The target is a bacterial YHS domain-containing protein, or possibly one domain of it, and the binder is a helical miniprotein of 77 residues.

Target sequence: MPEKSAEVVVLGNGSDPVNGAKLEGTPLLLEHKQWRIGFASEETRKRFEKNPMRYYAKLSLEPTADGRLLKVDGQAYEKALAADCPIMGGEIDPEGEVFILHRGFKIYFCCWSGCADEFLANAAKHYAHYGLIEREGKLVRK

Starting binder: QTLAEILADYLRQAETASLRELRRIQRRVLRMLHRFERENPDLGKNGDPEIRYKNDLYFNAMRRIKAYIQERKRELQ

A model of the two together, with the target as the first chain:
């Protein structure tokens, strides 16, 4: 129904996800999926819109394969590492910030050039590459 | 020399490269890609078409190099 809109929830982020600036006062807003997200400037808002996937972890948002965004406790997520990216084969920087939040894990990639999108399109295919398995409906270390 | 020409040359080298040479090529192309990402922080599906085109070139090259590495590993068994 075109008149029925999902309730948009204020995310309440304290910092701009693109540049880390504290959001004091009235931030610029963007409705993105079910979330109202705050930004310090028009430039950072536009940058987010161009590649949102790059910034979800900074907002403690977990992208799901069906296109939703779950608000999670990203600090509790454990690193899921491998020597190389299962998508493009490039070396993963274990000290880097190229990861998404996924089912309790920070899933690392070699770059932002499409690896996360390809991973989410077929995530279960890649779990073994990171030493992960599904057990009782949960993703755990093997 | 254009990016496309540079990557095509790496892919020609990769066709007959040893596993050691393939890993060297992979590291070089990845370093190029990381620099490209630093210079273009807004790259993505909604980004500038020229930037997306270059991203696709890198993506394709990296996937093909990965495939050559897998092939060379099987040939050594």
């Amino acid at each position: 129904m075109p008149e029925k809109s999902a309730e948009v929830v204020v995310l309440g982020n304290g910092s701009d996800p693109v540049n880390g600036a504290k959001l004091e006062g009235t931030p610029l807003l963007l409705e993105h999926k079910q979330w109202r997200i705050g930004f310090a400037s028009e430039e950072t808002r536009k940058r987010f819109e161009k590649n949102p996937m790059r910034y979800y972890a900074k907002l403690s948002l977990e992208p799901t394969a069906d296109g939703r965004l779950l608000k999670v406790d990203g600090q509790a997520y454990e690193k899921a590492l491998a020597a190389d990216c299962p998508i493009m084969g490039g070396e993963i920087d274990p000290e880097g910030e190229v990861f998404i939040l996924h089912r309790g894990f920070k899933i690392y990639f070699c770059c932002w050039s499409g690896c996360a999108d390809e991973f989410l399109a077929n995530a279960a295919k890649h779990y073994a590459h990171y030493g992960l398995i599904e057990r009782e409906g949960k993703l755990v270390r093997k | 020399q254009t990016l496309a020409e540079i990557l095509a040359d790496y892919l020609r080298q990769a066709e007959t490269a040893s596993l050691r040479e393939l890993r060297r090529i992979q590291r070089r192309v990845l370093r190029m890609l990381h620099r490209f990402e630093r210079e273009n922080p807004d790259l993505g599906k909604n980004g500038d078409p020229e930037i997306r085109y270059k991203n696709d070139l890198y993506f394709n090259a990296m996937r093909r190099i990965k495939a050559y590495i897998q092939e060379r590993k099987r040939e050594l068994q």

The site centres on two target loops, D84 to E91 and C110 to G114, which offer exposed backbone and nonpolar side chains such as M88. Beside them lie the target's acidic D117 and E118 and a polar stretch from R47 to P52. The binder meets this surface with its second and third helices and the loop between them. All structures and binding effects described here come from computation rather than measurement. Each mutant is made from the current lead, initially the starting binder, and compared with it.

## Mutant 1: a loop lysine

K45->F leaves computed binding about the same, and the edit is dropped. The binder's lysine only grazes target K50 and D117, and phenylalanine grazes K50 alone. The ring apparently finds no surface to bury itself against.

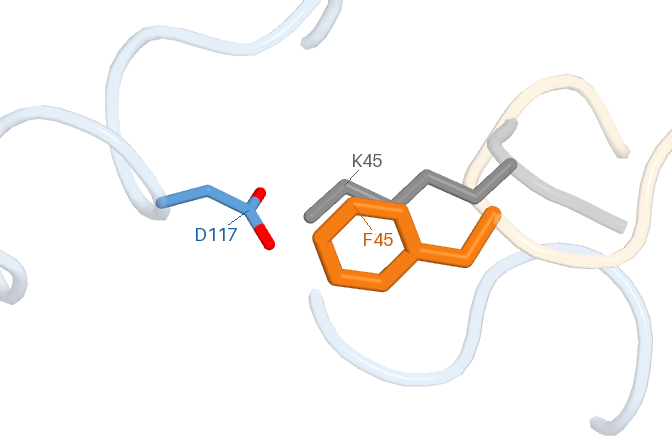
K45->F near target D117, with the old side chain in gray, the new one in orange and target residues in blue. Here and below, any dashes link polar atoms that lie close in one sampled model; the text follows the consensus of the predictions, so the two can differ.

## Mutant 2: a charge for a ring

F59->R is predicted to strengthen binding. On helix 3, phenylalanine rests against target I87, M88, G114 and E118. Arginine keeps the contact with M88, lies against target S113, hydrogen-bonds to its backbone and forms a salt bridge with E118. Binder R63 also pairs with that glutamate, while binder N46 and N55 lose some contacts. A hydrocarbon stem with a charged tip probably suits this partly greasy, partly acidic patch. The mutant becomes the current lead.

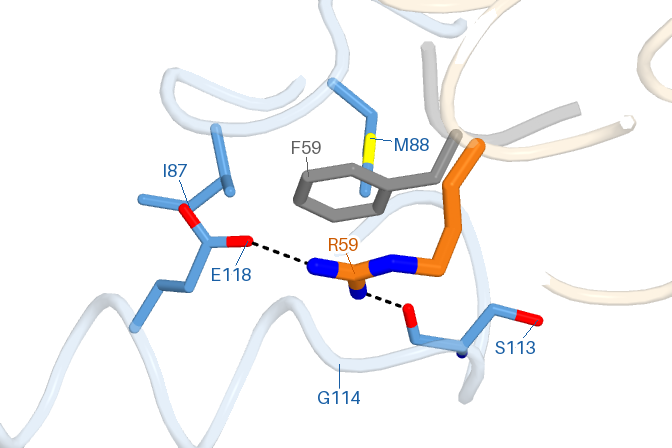
F59->R among target I87, M88, S113, G114 and E118.

## Mutant 3: a larger ring on helix 2

With H34->Y, computed binding goes down sharply, so histidine stays. Both residues hydrogen-bond to the backbone of target C110. Elsewhere, binder R63 loses contact with target M88, but binder K45 gains a salt bridge to target D117. These shifts do not explain so large a loss.

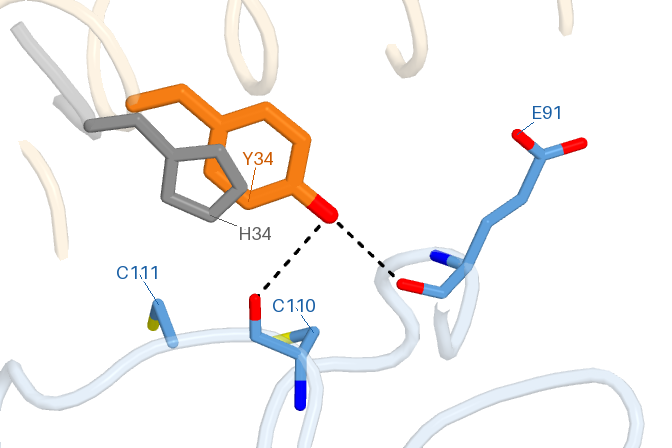
H34->Y beside target E91, C110 and C111.

## Mutant 4: a loop glycine

G47->D is predicted to diminish binding and is discarded. Glycine brushes target K50, whereas aspartate makes no lasting contact despite its complementary charge. The cost may lie in how the binder's loop accommodates an acidic side chain.

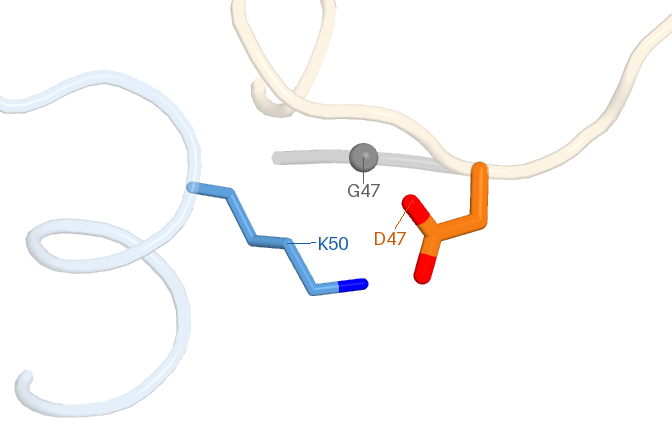
G47->D near target K50.

## Mutant 5: three acids and a tryptophan

R27->E + D42->W + M62->D + R63->E is predicted to weaken binding greatly, and the current lead stands. No reliable bound arrangement emerges. In the lead, binder M62 and R63 lie against target M88, and R63 pairs with target E118. Acids here would plausibly sacrifice nonpolar contact and repel the glutamate, though no single edit can be blamed.

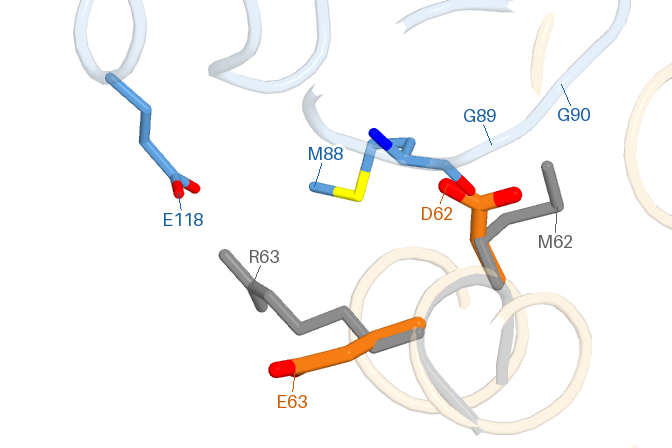
R63->E + M62->D, laid onto the earlier design's pose, with target M88, G89, G90 and E118.

## Mutant 6: valine and glutamate in the loop

Computed binding holds steady with L43->V + K45->E, and neither edit is kept. Position 43 goes from glancing contacts to a hydrogen bond between its backbone and target N51. Position 45 only skims target K50 with either charge, which suggests that its charge matters little here.

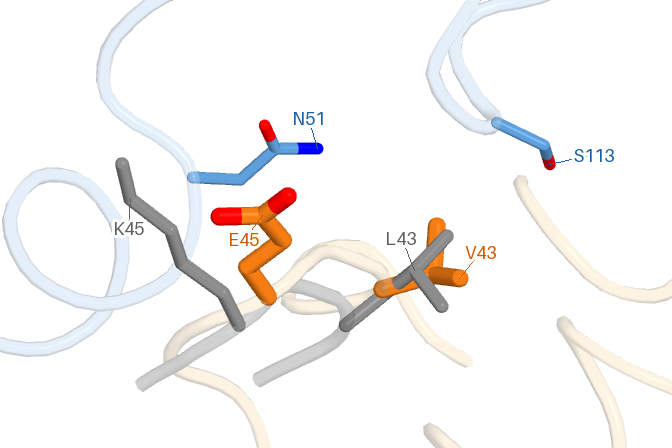
L43->V + K45->E near target N51 and S113.

## Mutant 7: both helix and loop

L30->I + L43->S + G44->Q + G47->Y sends computed binding far down and is rejected. The mutant cannot be placed confidently on the target. In the current lead, L30 sits against target G90 and C110, while the three loop residues make only light contact. Branching near the helix backbone or the loss of two flexible glycines could disturb the fit, but the effects cannot be separated.

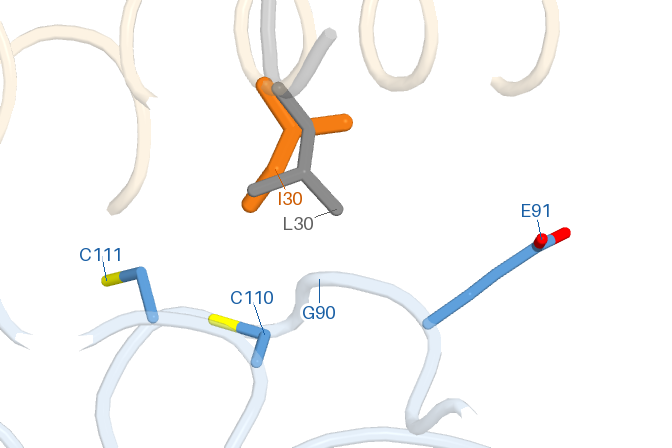
L30->I beside target G90, E91, C110 and C111.

## Mutant 8: two positions on helix 3

N55->M + R63->K is predicted to boost binding, and both edits carry forward. Methionine replaces a hydrogen bond to target S113 with packing against the same residue. Lysine preserves the salt bridge to target E118 but gives up contact with target M88, and binder K45 gains a bridge to target D117. Methionine may be cheaper to bury than a polar amide, although the gain belongs to the pair.

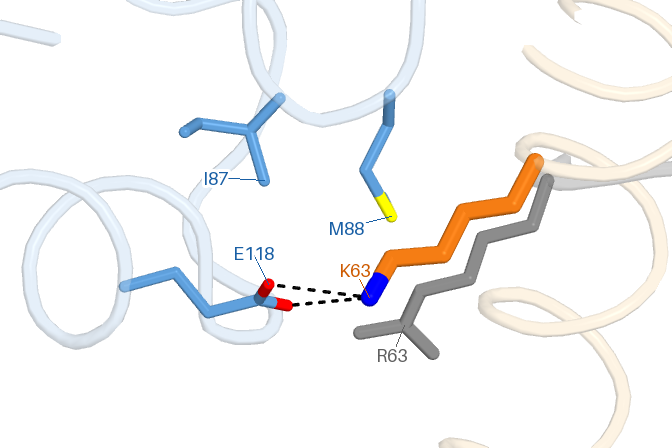
R63->K with target I87, M88 and E118.

## Mutant 9: three tyrosines and an arginine

Computed binding goes down steeply with Q26->Y + L43->Y + M55->Y + K66->R, and the set is dropped. In the current lead, Q26 and K66 hydrogen-bond to the backbone of target G89 and P86, respectively, and M55 lies against target S113. The mutant has no dependable modelled complex, so crowding by the new rings remains a conjecture.

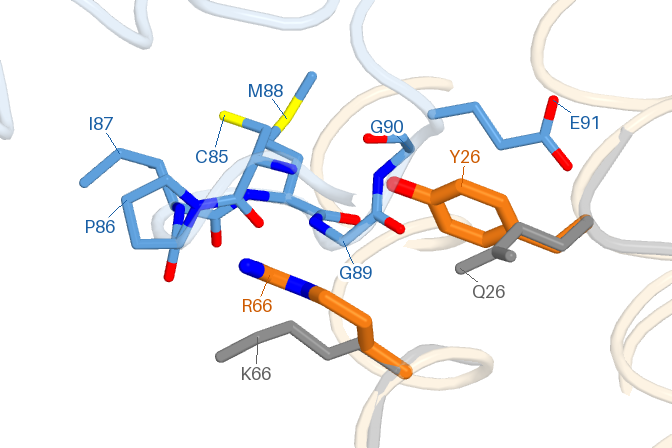
K66->R + Q26->Y, laid onto the earlier design's pose, along target C85 to E91.

## Mutant 10: position 59 revisited

The reversion R59->F is predicted to weaken binding severely, so arginine remains. Phenylalanine contacts target I87, M88 and E118 but can supply neither the salt bridge to E118 nor the hydrogen bond to the backbone of target S113. Single edits in both directions now favor arginine, probably because of these polar bonds.

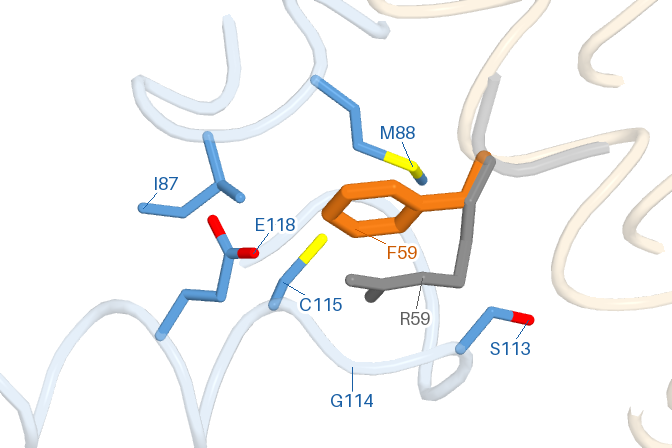
R59->F among target I87, M88, S113 to C115 and E118.

## Mutant 11: one base for another

On its own, K66->R is predicted to diminish binding and is not kept. Arginine retains lysine's hydrogen bond to the backbone of target P86 and its contacts with target M88 and G89, and adds packing against P86. The contacts offer no explanation for the decline.

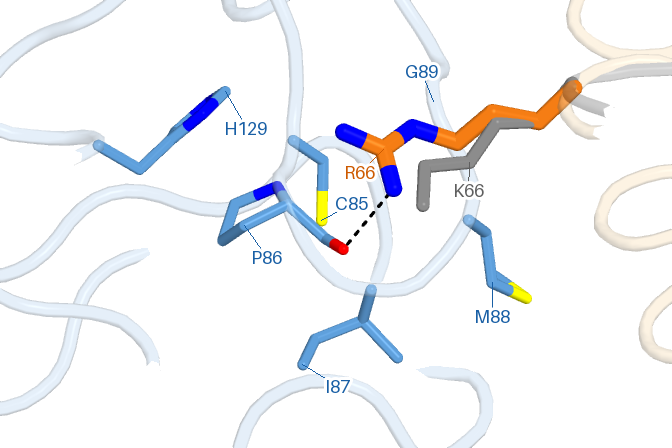
K66->R beside target C85 to G89 and H129.

## Mutant 12: aspartate and histidine

N46->D + M55->H makes little difference to computed binding, and the current lead is unchanged. Aspartate loses asparagine's hydrogen bond to the backbone of target E49 and its contact with target K50. Binder K45 also loses its salt bridge. Histidine stays against target S113 and adds a hydrogen bond to it, so gains and losses may cancel.

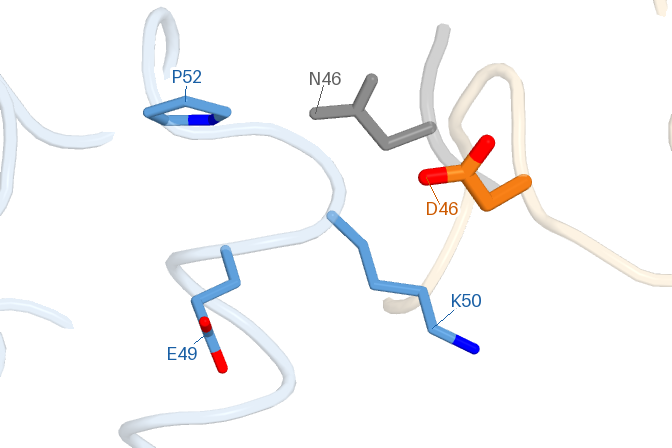
N46->D near target E49, K50 and P52.

## Mutant 13: where helix 2 meets the loop

H34->Y + E37->I + D42->W + G44->N is predicted to diminish binding greatly and is set aside. No convincing complex is modelled. Binder E37 normally hydrogen-bonds to the backbone of target W112 and S113 and to the serine's side chain, which an isoleucine side chain cannot do. However, H34->Y is already damaging alone, so the share due to E37->I is unknown.

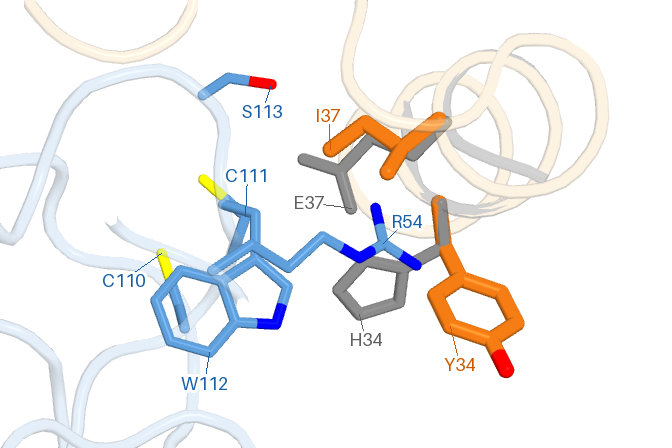
E37->I + H34->Y, laid onto the earlier design's pose, with target R54 and C110 to S113.

## Mutant 14: an arginine on helix 2

After R27->K, computed binding is essentially unchanged, and arginine is retained. Both side chains only just reach target E91, consistent with a peripheral position that accepts either base.

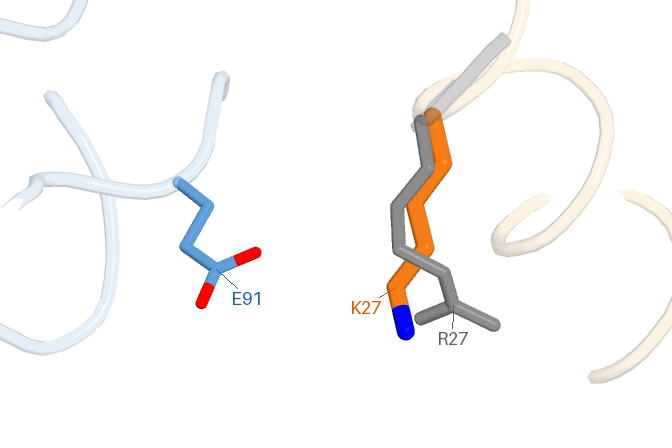
R27->K near target E91.

## Mutant 15: serine and proline in the loop

Computed binding goes up with L43->S + K45->P, giving a new current lead. Where leucine made only glancing contacts, serine hydrogen-bonds through its backbone to target N51. Proline gives up the salt bridge to target D117 and settles against N51, while binder D48 gains a bridge to target K50. Proline's restricted backbone may hold the loop in a useful shape, but neither edit is tested alone.

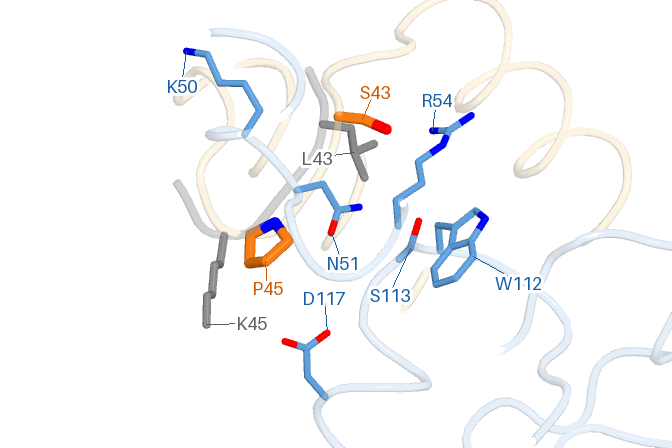
L43->S + K45->P with target K50, N51, R54, W112, S113 and D117.

## Mutant 16: edits across two helices and their loop

F36->W + G47->A + K54->Q + K66->Y is predicted to strengthen binding, and all four edits are adopted. Tyrosine loses lysine's hydrogen bond to the backbone of target P86, but packs against that proline as well as target M88 and G89. Tryptophan newly grazes target S113, alanine brushes target K50 as glycine did, and binder position 54 still has no steady contact. Binder D42 trades contact with target K50 for a salt bridge to target R47. Aromatic rings often pack well against proline, which may help, but the credit cannot be assigned to one edit.

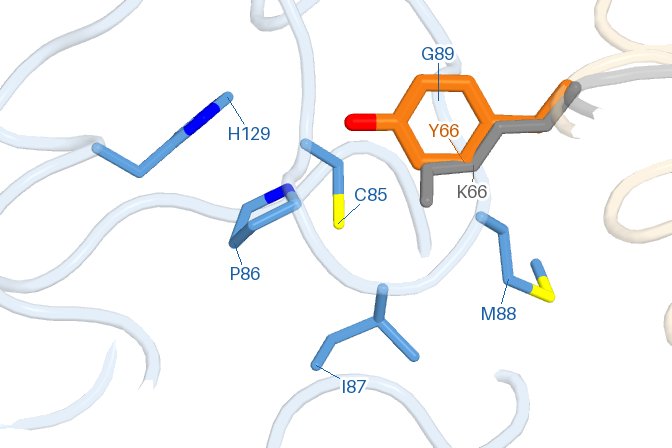
K66->Y beside target C85 to G89 and H129.

## Mutant 17: two charges on helix 2

R23->D + E37->N is predicted to weaken binding drastically, so the current lead is kept. The mutant's position on the target is uncertain. Aspartate would turn the salt bridge between binder R23 and target D84 into a meeting of like charges. Asparagine, shorter than glutamate and neutral, may fail to sustain the hydrogen bonds to target W112 and S113. Either edit or both could be responsible.

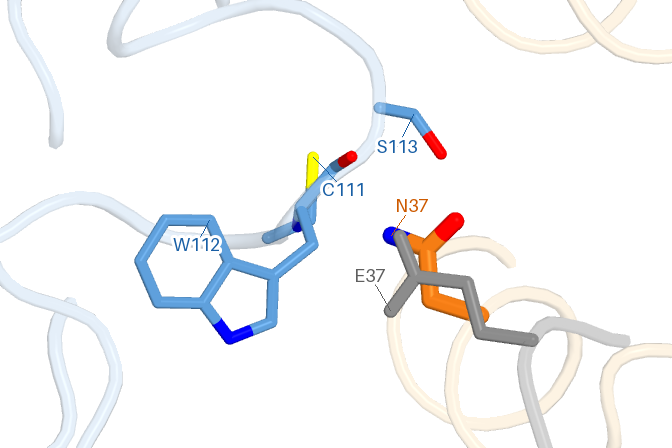
E37->N, laid onto the earlier design's pose, with target C111, W112 and S113.

## The resulting design

The best design is mutant 16, predicted to bind far more strongly than the starting binder and modelled with a confident interface. It carries F36->W + L43->S + K45->P + G47->A + K54->Q + N55->M + F59->R + R63->K + K66->Y.

Final binder: QTLAEILADYLRQAETASLRELRRIQRRVLRMLHRWERENPDSGPNADPEIRYQMDLYRNAMKRIYAYIQERKRELQ

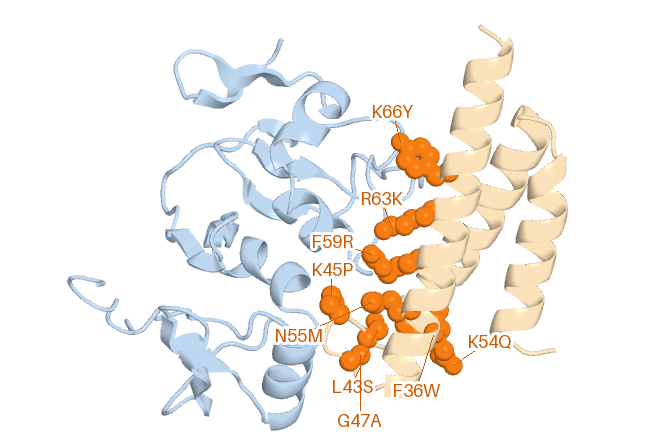
The whole final complex, with the target in pale blue, the binder in pale orange and side chains that differ from the start as orange spheres.

## What the target wants

The predictions favor a helix 3 that covers target M88 and brings positive charge to target E118. Arginine at binder position 59 does both and is the best-supported choice. Alongside it, binder K63 shares the glutamate, M62 and Y66 help cover the methionine, and M55 rests against target S113, though the evidence for these comes from combined edits.

On helix 2, the favored designs keep polar side chains that meet exposed target backbone: Q26 at target G89, H34 at target C110, and E37 at target W112 and S113. Binder L30 and L33 add nonpolar contact, and R23 pairs with target D84. In the binder's loop, S43 with P45 is favored near target N51, while the acidic D42 and D48 complement target R47 and K50.

The predictions argue most directly against phenylalanine at binder position 59 and tyrosine at 34, and less strongly against arginine at 66 and aspartate at 47. Combined edits also suggest avoiding acids opposite target D84, M88 or E118, and avoiding the loss of binder E37.